Engineer: The target is a DUF3718 domain-containing protein from Gammaproteobacteria, possibly just one domain of it: MNKYIILFLLFFTASATAGKDVLESKIDYIYQLDSDSTVFEFKSTIKNQCGSNLYRVKSPNEAVANRKFSLVLAAFTTDKNLAFHDTESCEGLRSIVAWVRITK

The starting binder is a 122-residue nanobody: QVQLQESGGGLVQAGGSLRLSCAKSGRTSGTFSMGWFRQAPGKEREFVAAIVLRFDDPNYADSVKGRFTILRDKGMNTAYLQMNSLEPEDTAVYYCAAEAESPDGRVSWEFWGQGTQVTVSS

A model of the two together, with the target as the first chain:
């Protein structure tokens, strides 16, 4: 049996698709913890698999976090839909979010 | 360390009610939520309900929504689970848990009680 074929198949079958896209949601509140400027939270109308409607948005740096925060704040203040990627990775009640998108 | 102590479990007939309490003590700053999980024999532990203490914000599993109510005291040191319209499928050991920051800076369910048995008879 060829080792490279097995390793290649395992690489192909490794799921890079963990999580799901939420296409439409409304925001109940937004919350910024003092402890980490690259992370903020929001409460959505969409329930996660962690038991709540709470989400943590994690970003690689403050600049990206600030841009994501701005999109979420704009959705909240204009009462527009927020779309986002729910990674389905739980930190307590919160599911981790990778990206956000404001939509009409 | 945070210590959690459950009380209020017991035996009840189907359709009945029970109220669980969980008191937290010790160094309690930095806990974000208190909640309840349950485990029936031969099953994995499952989420039941939790309250974000600072916001008084309850959250429920679908299987208990409308029947169970989670509450906290104003001091944010006690959570209560009012369980109404109990069914035999609610029979489990109920564990109180508290959400807090772990040593690596992540938020998780760090603290757990010893559990209290709830048995719902037909």
């Amino acid at each position: 049996m060829n080792k490279y074929i097995i390793l290649f198949l395992l690489f192909f079958t490794a799921s890079a698709t963990a999580g799901k896209d939420v296409l439409e949601s409304k925001i109940d509140y937004i919350y910024q913890l003092d402890s980490d400027s690259t992370v903020f939270e929001f409460k959505s109308t969409i329930k996660n698999q962690c038991g709540s409607n709470l989400y943590r948005v994690k970003s690689p740096n403050e600049a990206v976090a600030n841009r994501k925060f701005s999109l979420v704040l704009a959705a909240f203040t204009t009462d527009k839909n927020l779309a986002f990627h729910d990674t389905e990775s739980c930190e307590g009640l919160r599911s981790i979010v990778a990206w956000v998108r404001i939509t009409k | 360390q945070v210590q959690l102590q459950e009380s209020g479990g017991g035996l009840v007939q189907a359709g009945g009610s029970l109220r669980l309490s969980c008191a937290k003590s010790g160094r309690t700053s930095g806990t974000f939520s208190m909640g309840w999980f349950r485990q029936a024999p031969g099953k994995e532990r499952e989420f039941v309900a939790a309250i974000v203490l600072r916001f008084d914000d309850p959250n429920y599993a679908d299987s208990v929504k409308g029947r169970f109510t989670i509450l906290r005291d104003k001091g944010m040191n006690t959570a209560y689970l009012q369980m109404n319209s109990l069914e035999p499928e609610d029979t489990a050991v109920y564990y109180c848990a508290a959400e807090a920051e772990s040593p690596d800076g992540r938020v998780s369910w760090e603290f757990w009680g010893q559990g209290t048995q709830v048995t719902v008879s037909s």

Where do they meet?

Analyst: At a site combining target strands, which carry Tyr29, Tyr31, Lys43, Arg56, Lys58, Glu91 and Arg94, with loops that include Lys47, Gly51, Ser52, Gly92 and Leu93. The binder reaches it through CDR2, CDR3 and some framework residues. Numbering runs sequentially along each chain, with no antibody scheme. Every structure and outcome here comes from a prediction model, and none is a laboratory measurement.

Engineer: With glycine in place of the binder's Arg106, is the variant expected to keep, gain or lose binding?

Analyst: Likely to keep it. Arg106, in CDR3, rests against the target's Glu91 and forms a salt bridge with it, but also lies near the target's positive Lys58. Glycine only grazes them. Losing an attraction and a repulsion together may roughly cancel. The starting sequence remains the working design.

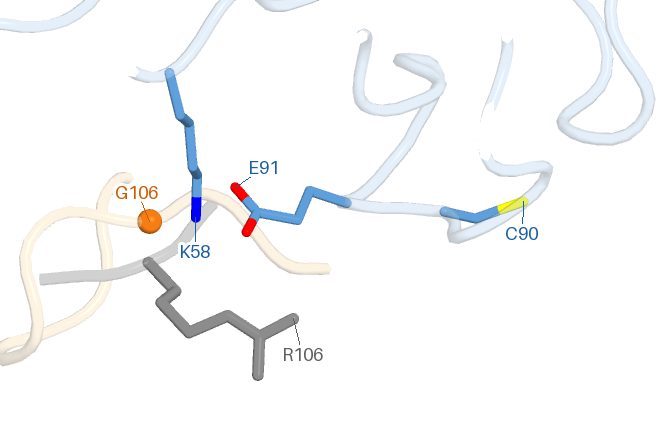
Glycine replacing Arg106 near the target's Lys58 and Glu91, with the old side chain gray, the new residue orange and target residues blue. The close-ups each come from a single predicted structure, whose polar contacts are dashed; some don't hold up in repeat predictions, and the text doesn't count them.

Engineer: Give me a call on tyrosine in place of Arg54, serine in place of Asp57 and leucine in place of Ser108: keep, cut or indifferent?

Analyst: Cut; predicted binding worsens, and the model finds no convincing placement. In CDR2, Asp57 hydrogen-bonds to the target's Tyr29 and forms a salt bridge with its Lys43. Arg54 and CDR3's Ser108 only brush the target's Tyr31 and Gly92, respectively. Short, uncharged serine cannot supply that salt bridge, which makes it a suspect, but the replacements are not separated.

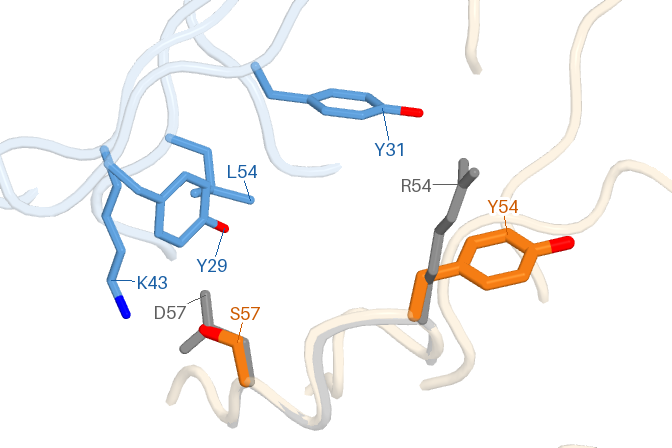
Ser57 and Tyr54 laid onto the earlier pose, near the target's Tyr29, Tyr31 and Lys43.

Engineer: Is leucine in place of Phe32 better, worse or the same as the working design?

Analyst: Better, by prediction. Either side chain at this CDR1 position scarcely reaches the target's Arg94. Elsewhere, the binder's Glu99 gains packing against the target's Leu93, while Arg106 loses its packing on the target's Glu91. The smaller residue may let neighboring loops settle differently, though the contacts give no clear explanation. Leu32 enters the working design.

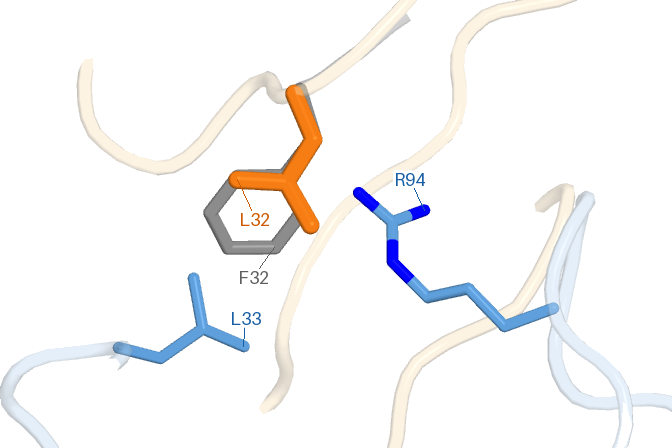
Leucine replacing Phe32, with the target's Leu33 and Arg94.

Engineer: Should asparagine in place of Asp56 keep, gain or lose binding?

Analyst: It is predicted to keep it. Neither residue at this CDR2 position holds a lasting contact with the target, so the charge seems to matter little. Asp56 stays.

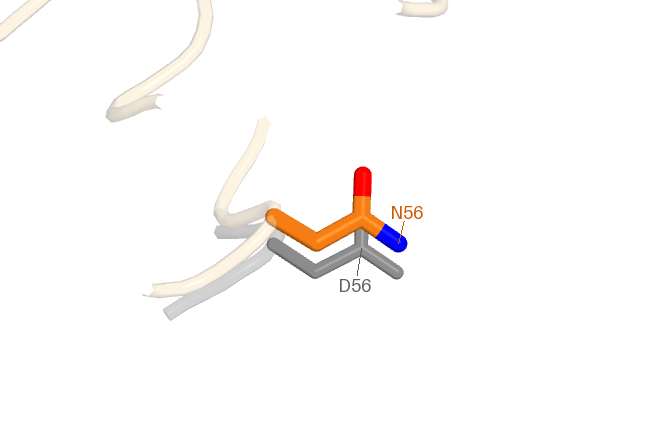
Asparagine replacing Asp56, with no target residue near enough to draw.

Engineer: What is the call on asparagine in place of Arg54?

Analyst: Indifferent; predicted binding is flat. Asparagine turns a glancing contact with the target's Tyr31 into a hydrogen bond. Polar groups give up bonds to water when they pair, which may be why this brings no clear gain. Arg54 stays.

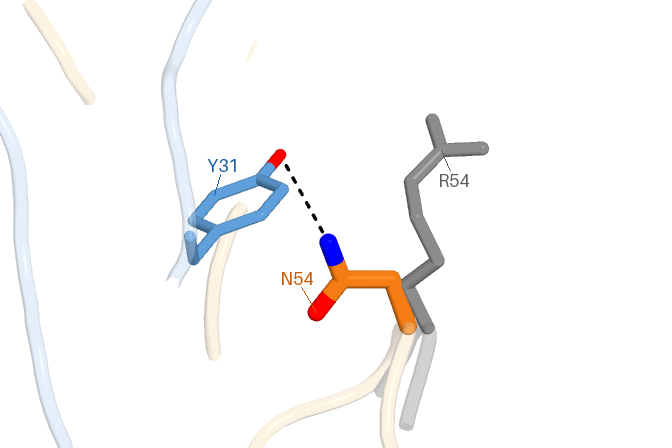
Asparagine replacing Arg54 beside the target's Tyr31.

Engineer: Is lysine in place of Ser108 better, worse or the same?

Analyst: About the same in the model. Lysine, like serine, only skims the target's Gly92. Elsewhere in CDR3, Glu101 gains a salt bridge to the target's Arg56 and Arg106 again rests on its Glu91, without a clear net benefit. The working design is unchanged.

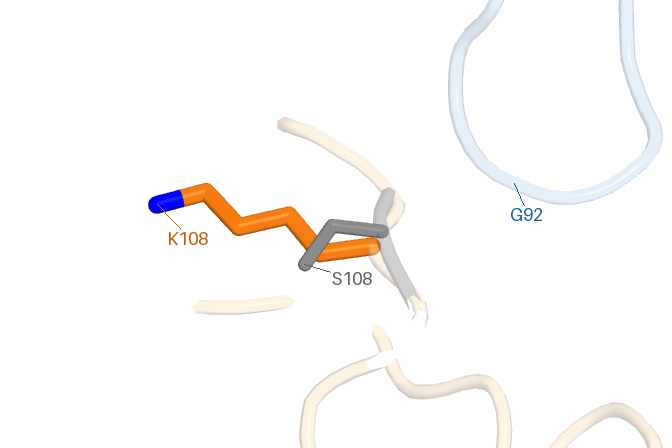
Lysine replacing Ser108 near the target's Gly92.

Engineer: Does leucine in place of Glu101 keep, gain or lose binding?

Analyst: Likely to gain. This CDR3 glutamate hydrogen-bonds to the target's Ser35. Leucine instead packs against the target's Asp34, and Arg106 recovers its packing on the target's Glu91. Removing a negative charge near an aspartate, while adding nonpolar surface, plausibly outweighs the lost bond. Leu101 joins Leu32 in the working design.

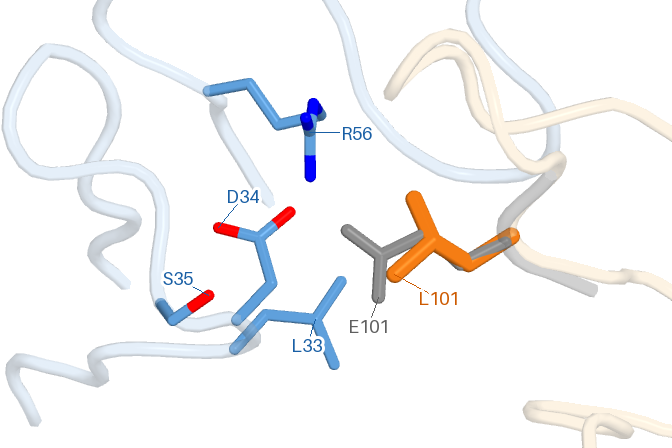
Leucine replacing Glu101, with the target's Leu33, Asp34, Ser35 and Arg56.

Engineer: With Leu101 present, keep or cut asparagine in place of Asp56?

Analyst: Indifferent; modelled binding is flat again. The position still has no stable partner on the target, and the replacement is left out.

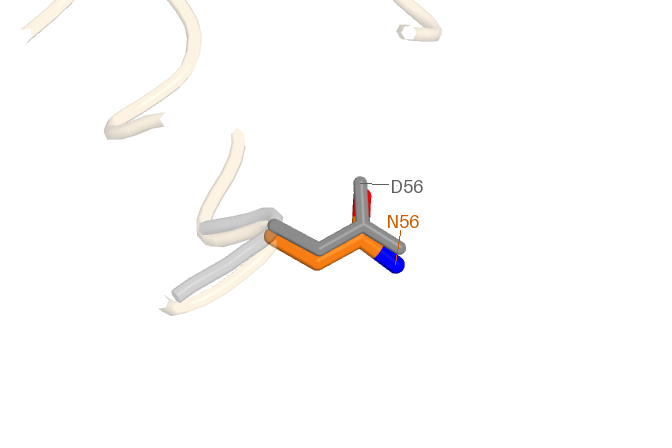
Asparagine replacing Asp56, with no target residue within drawing range.

Engineer: How does isoleucine in place of Thr31 compare with the working design?

Analyst: It is predicted to be about the same. Neither residue makes a steady contact from this CDR1 position, so the extra hydrophobic surface apparently has nothing on the target to cover. Thr31 stays.

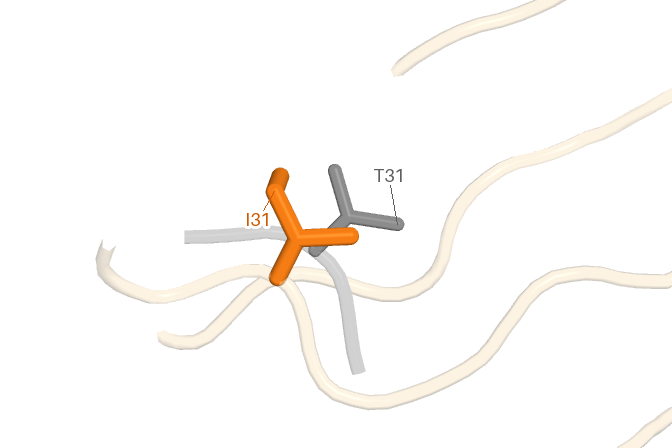
Isoleucine replacing Thr31, with no target residue close enough to show.

Engineer: What is expected from methionine in place of Phe55, threonine in place of Glu99 and tyrosine in place of Val107?

Analyst: A large predicted loss, with no reliable docking arrangement. CDR2's Phe55 lies against the target's Tyr29 and Tyr31. In CDR3, Glu99 forms a salt bridge with the target's Arg94 and a hydrogen bond to its Leu93 backbone. Val107 nestles against the target's Arg56, Glu91 and Arg94, with a backbone hydrogen bond to Glu91. The variant removes an aromatic ring and a charge while adding bulk at a close contact. Any of these could be responsible, and none is carried forward.

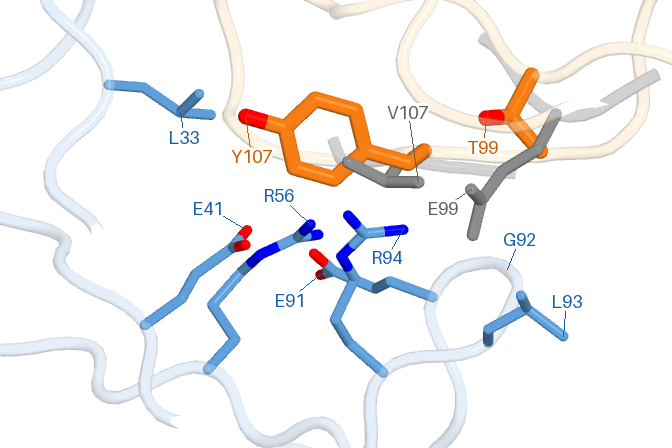
Tyr107 and Thr99 with the target's Arg56, Glu91, Gly92, Leu93 and Arg94.

Engineer: Give me a call on asparagine in place of Asp56, glutamate in place of Asp57 and arginine in place of Ser102.

Analyst: Keep; predicted binding improves. Glu57 preserves the hydrogen bond to the target's Tyr29 and the salt bridge to its Lys43, and its longer chain also packs against both. Position 56 and CDR3's position 102 have no persistent target contact before or after. Extra reach with the same charge is a plausible explanation, especially as Asn56 alone changes little, but Glu57 is not isolated from its companions. All three enter the working design.

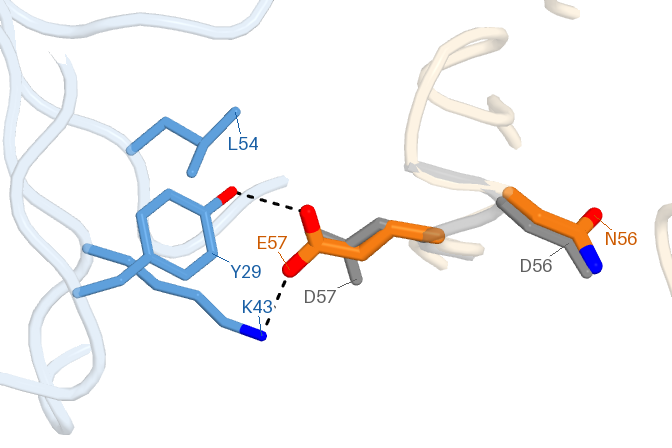
Glu57 and Asn56 with the target's Tyr29, Lys43 and Leu54.

Engineer: Is histidine in place of Ser108 better, worse or the same?

Analyst: About the same, by prediction. The ring makes only the marginal contact with the target's Gly92 that serine and lysine make, suggesting a tolerant position at the rim. Ser108 stays.

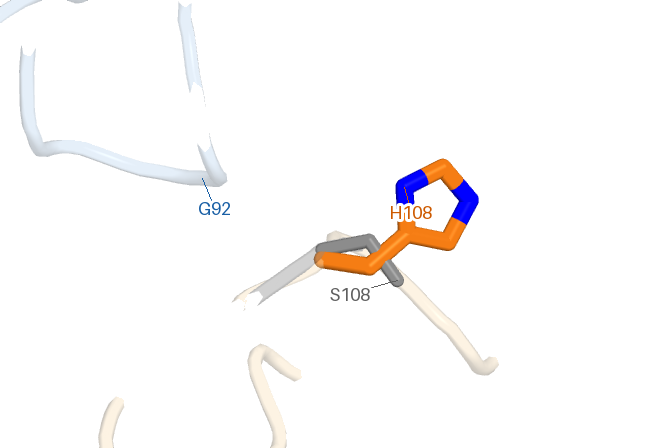
Histidine replacing Ser108 near the target's Gly92.

Engineer: Would tyrosine in place of Glu99 keep, gain or lose binding?

Analyst: Likely to lose a great deal, and the model cannot place the binder with confidence. Glutamate fits against the target's Gly92 and Leu93, accepts a backbone hydrogen bond from Leu93 and pairs with Arg94. Tyrosine is bulkier and uncharged. This lone replacement suggests that the carboxylate and its fit matter, consistent with the earlier loss involving threonine. Glu99 stays.

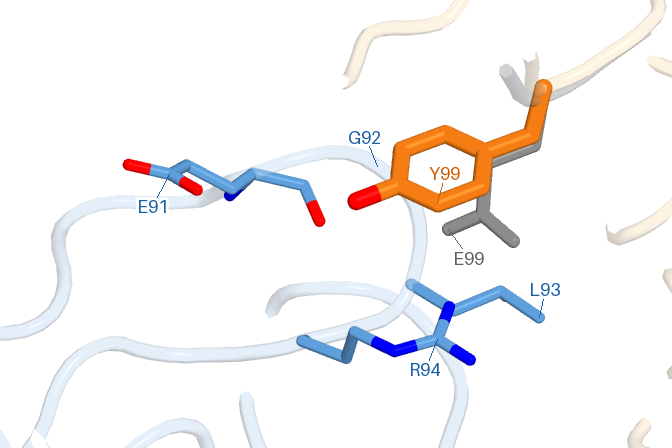
Tyrosine replacing Glu99, laid onto the earlier pose beside the target's Glu91, Gly92, Leu93 and Arg94.

Engineer: Keep or cut lysine in place of Ser33, tyrosine in place of Gly105 and lysine in place of Arg106?

Analyst: Cut; predicted binding is far worse, with no dependable bound structure. CDR1's Ser33 sits at the edge of the target's Leu93, CDR3's Gly105 hydrogen-bonds through its backbone to the target's Arg56, and Arg106 pairs with the target's Glu91. Large side chains at the two small positions could crowd the interface, and glycine may allow a bend that tyrosine resists. This variant cannot single out a cause.

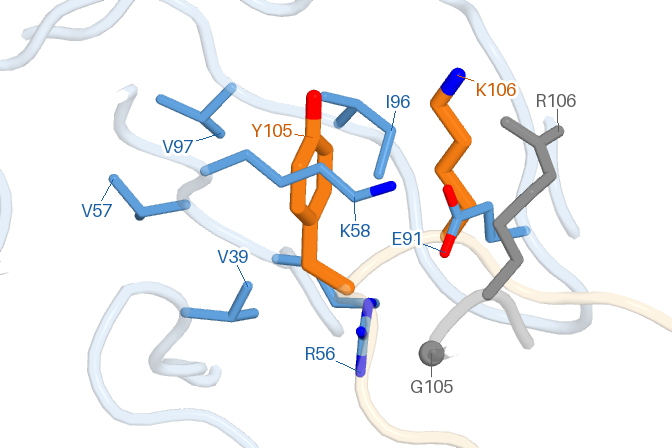
Tyr105 and Lys106 laid onto the earlier pose, near the target's Arg56, Lys58 and Glu91.

Engineer: Is proline in place of Asn59 better, worse or the same?

Analyst: Worse in the prediction. At this CDR2 position, proline retains asparagine's packing on the target's Ser52 and adds contact with its Leu93. The binder's Val107 also gains a backbone hydrogen bond to the target's Gly92. However, Glu57 loses its hydrogen bond to the target's Tyr29 and its packing on Tyr29 and Lys43. Proline's rigid backbone may displace that nearby glutamate. Asn59 stays.

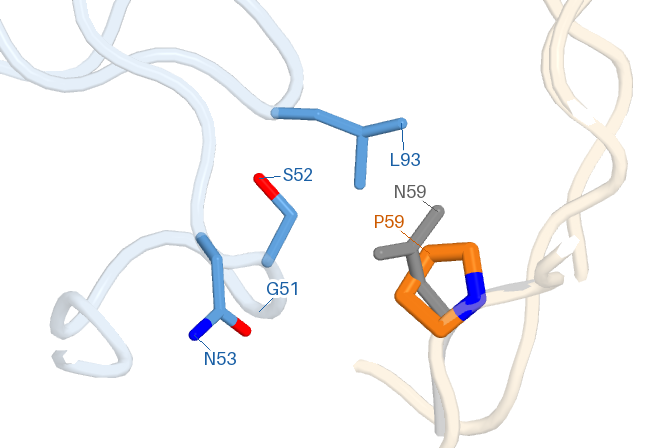
Proline replacing Asn59, with the target's Gly51, Ser52, Asn53 and Leu93.

Engineer: Is methionine in place of Ala50 expected to keep, gain or lose binding?

Analyst: Likely to lose heavily, with no trustworthy placement on the target. Ala50, in CDR2, touches the target's Leu93, as do the binder's Phe47 and Trp109. Methionine is also hydrophobic, but it probably fills space that leucine needs. Ala50 stays.

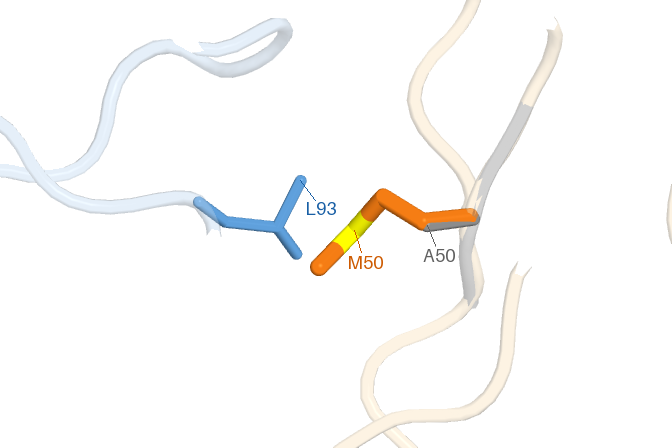
Methionine replacing Ala50, laid onto the earlier pose beside the target's Leu93.

Engineer: What is the call on lysine in place of Arg106, by itself?

Analyst: Indifferent; computed binding is flat. Lysine still packs on the target's Glu91, but both the salt bridge and the close approach to the target's Lys58 disappear. As with glycine, those changes may offset each other. This also points toward Lys33, Tyr105 or the combination as the source of the earlier large loss. Arg106 stays.

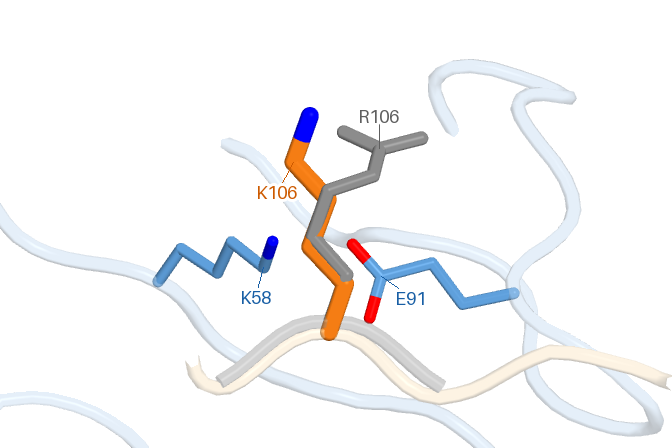
Lysine replacing Arg106, with the target's Lys58 and Glu91.

Engineer: Which design comes out best overall?

Analyst: The one carrying Leu32, Asn56, Glu57, Leu101 and Arg102. It is predicted to bind far better than the start, with a confidently modelled interface in which Leu101 now rests on the target's Leu33.

Its sequence is: QVQLQESGGGLVQAGGSLRLSCAKSGRTSGTLSMGWFRQAPGKEREFVAAIVLRFNEPNYADSVKGRFTILRDKGMNTAYLQMNSLEPEDTAVYYCAAEALRPDGRVSWEFWGQGTQVTVSS

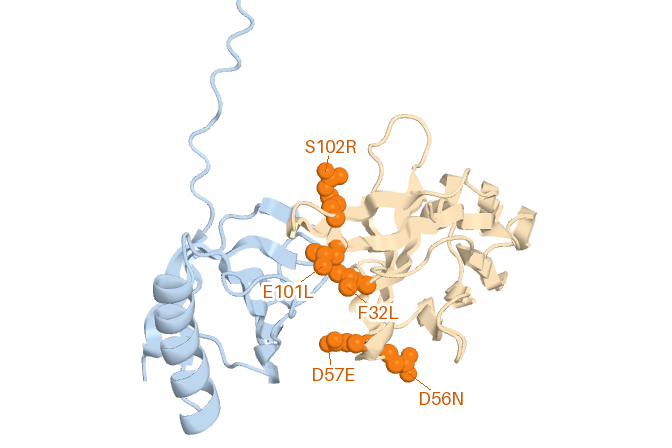
The final complex, with the target pale blue, the binder pale orange and side chains that differ from the start as orange spheres.

Engineer: What does this target want from a binder?

Analyst: The predictions favor a snug pocket for the target's Leu93, lined by the binder's Phe47, Trp109 and a small Ala50. They favor acidic partners for the target's positive residues: Glu99 for Arg94, and an acid at 57, glutamate in the best design, for Lys43 and the nearby Tyr29. Leucine is preferred over phenylalanine at binder position 32 and over glutamate at 101.

The modelled interface also uses the binder's Phe55 against the target's tyrosines, its Gly105 and Val107 for backbone bonds, and its Tyr60 and Asp62 against the target's Lys47, though no variant tests these individually. Binder positions 31, 54, 56, 106 and 108 tolerate the single replacements tried.

The predictions argue against bulk at 50, trading away the glutamate at 99 and proline at 59. Large residues at 33, 105 and 107 deserve caution, although that evidence comes only from combined replacements.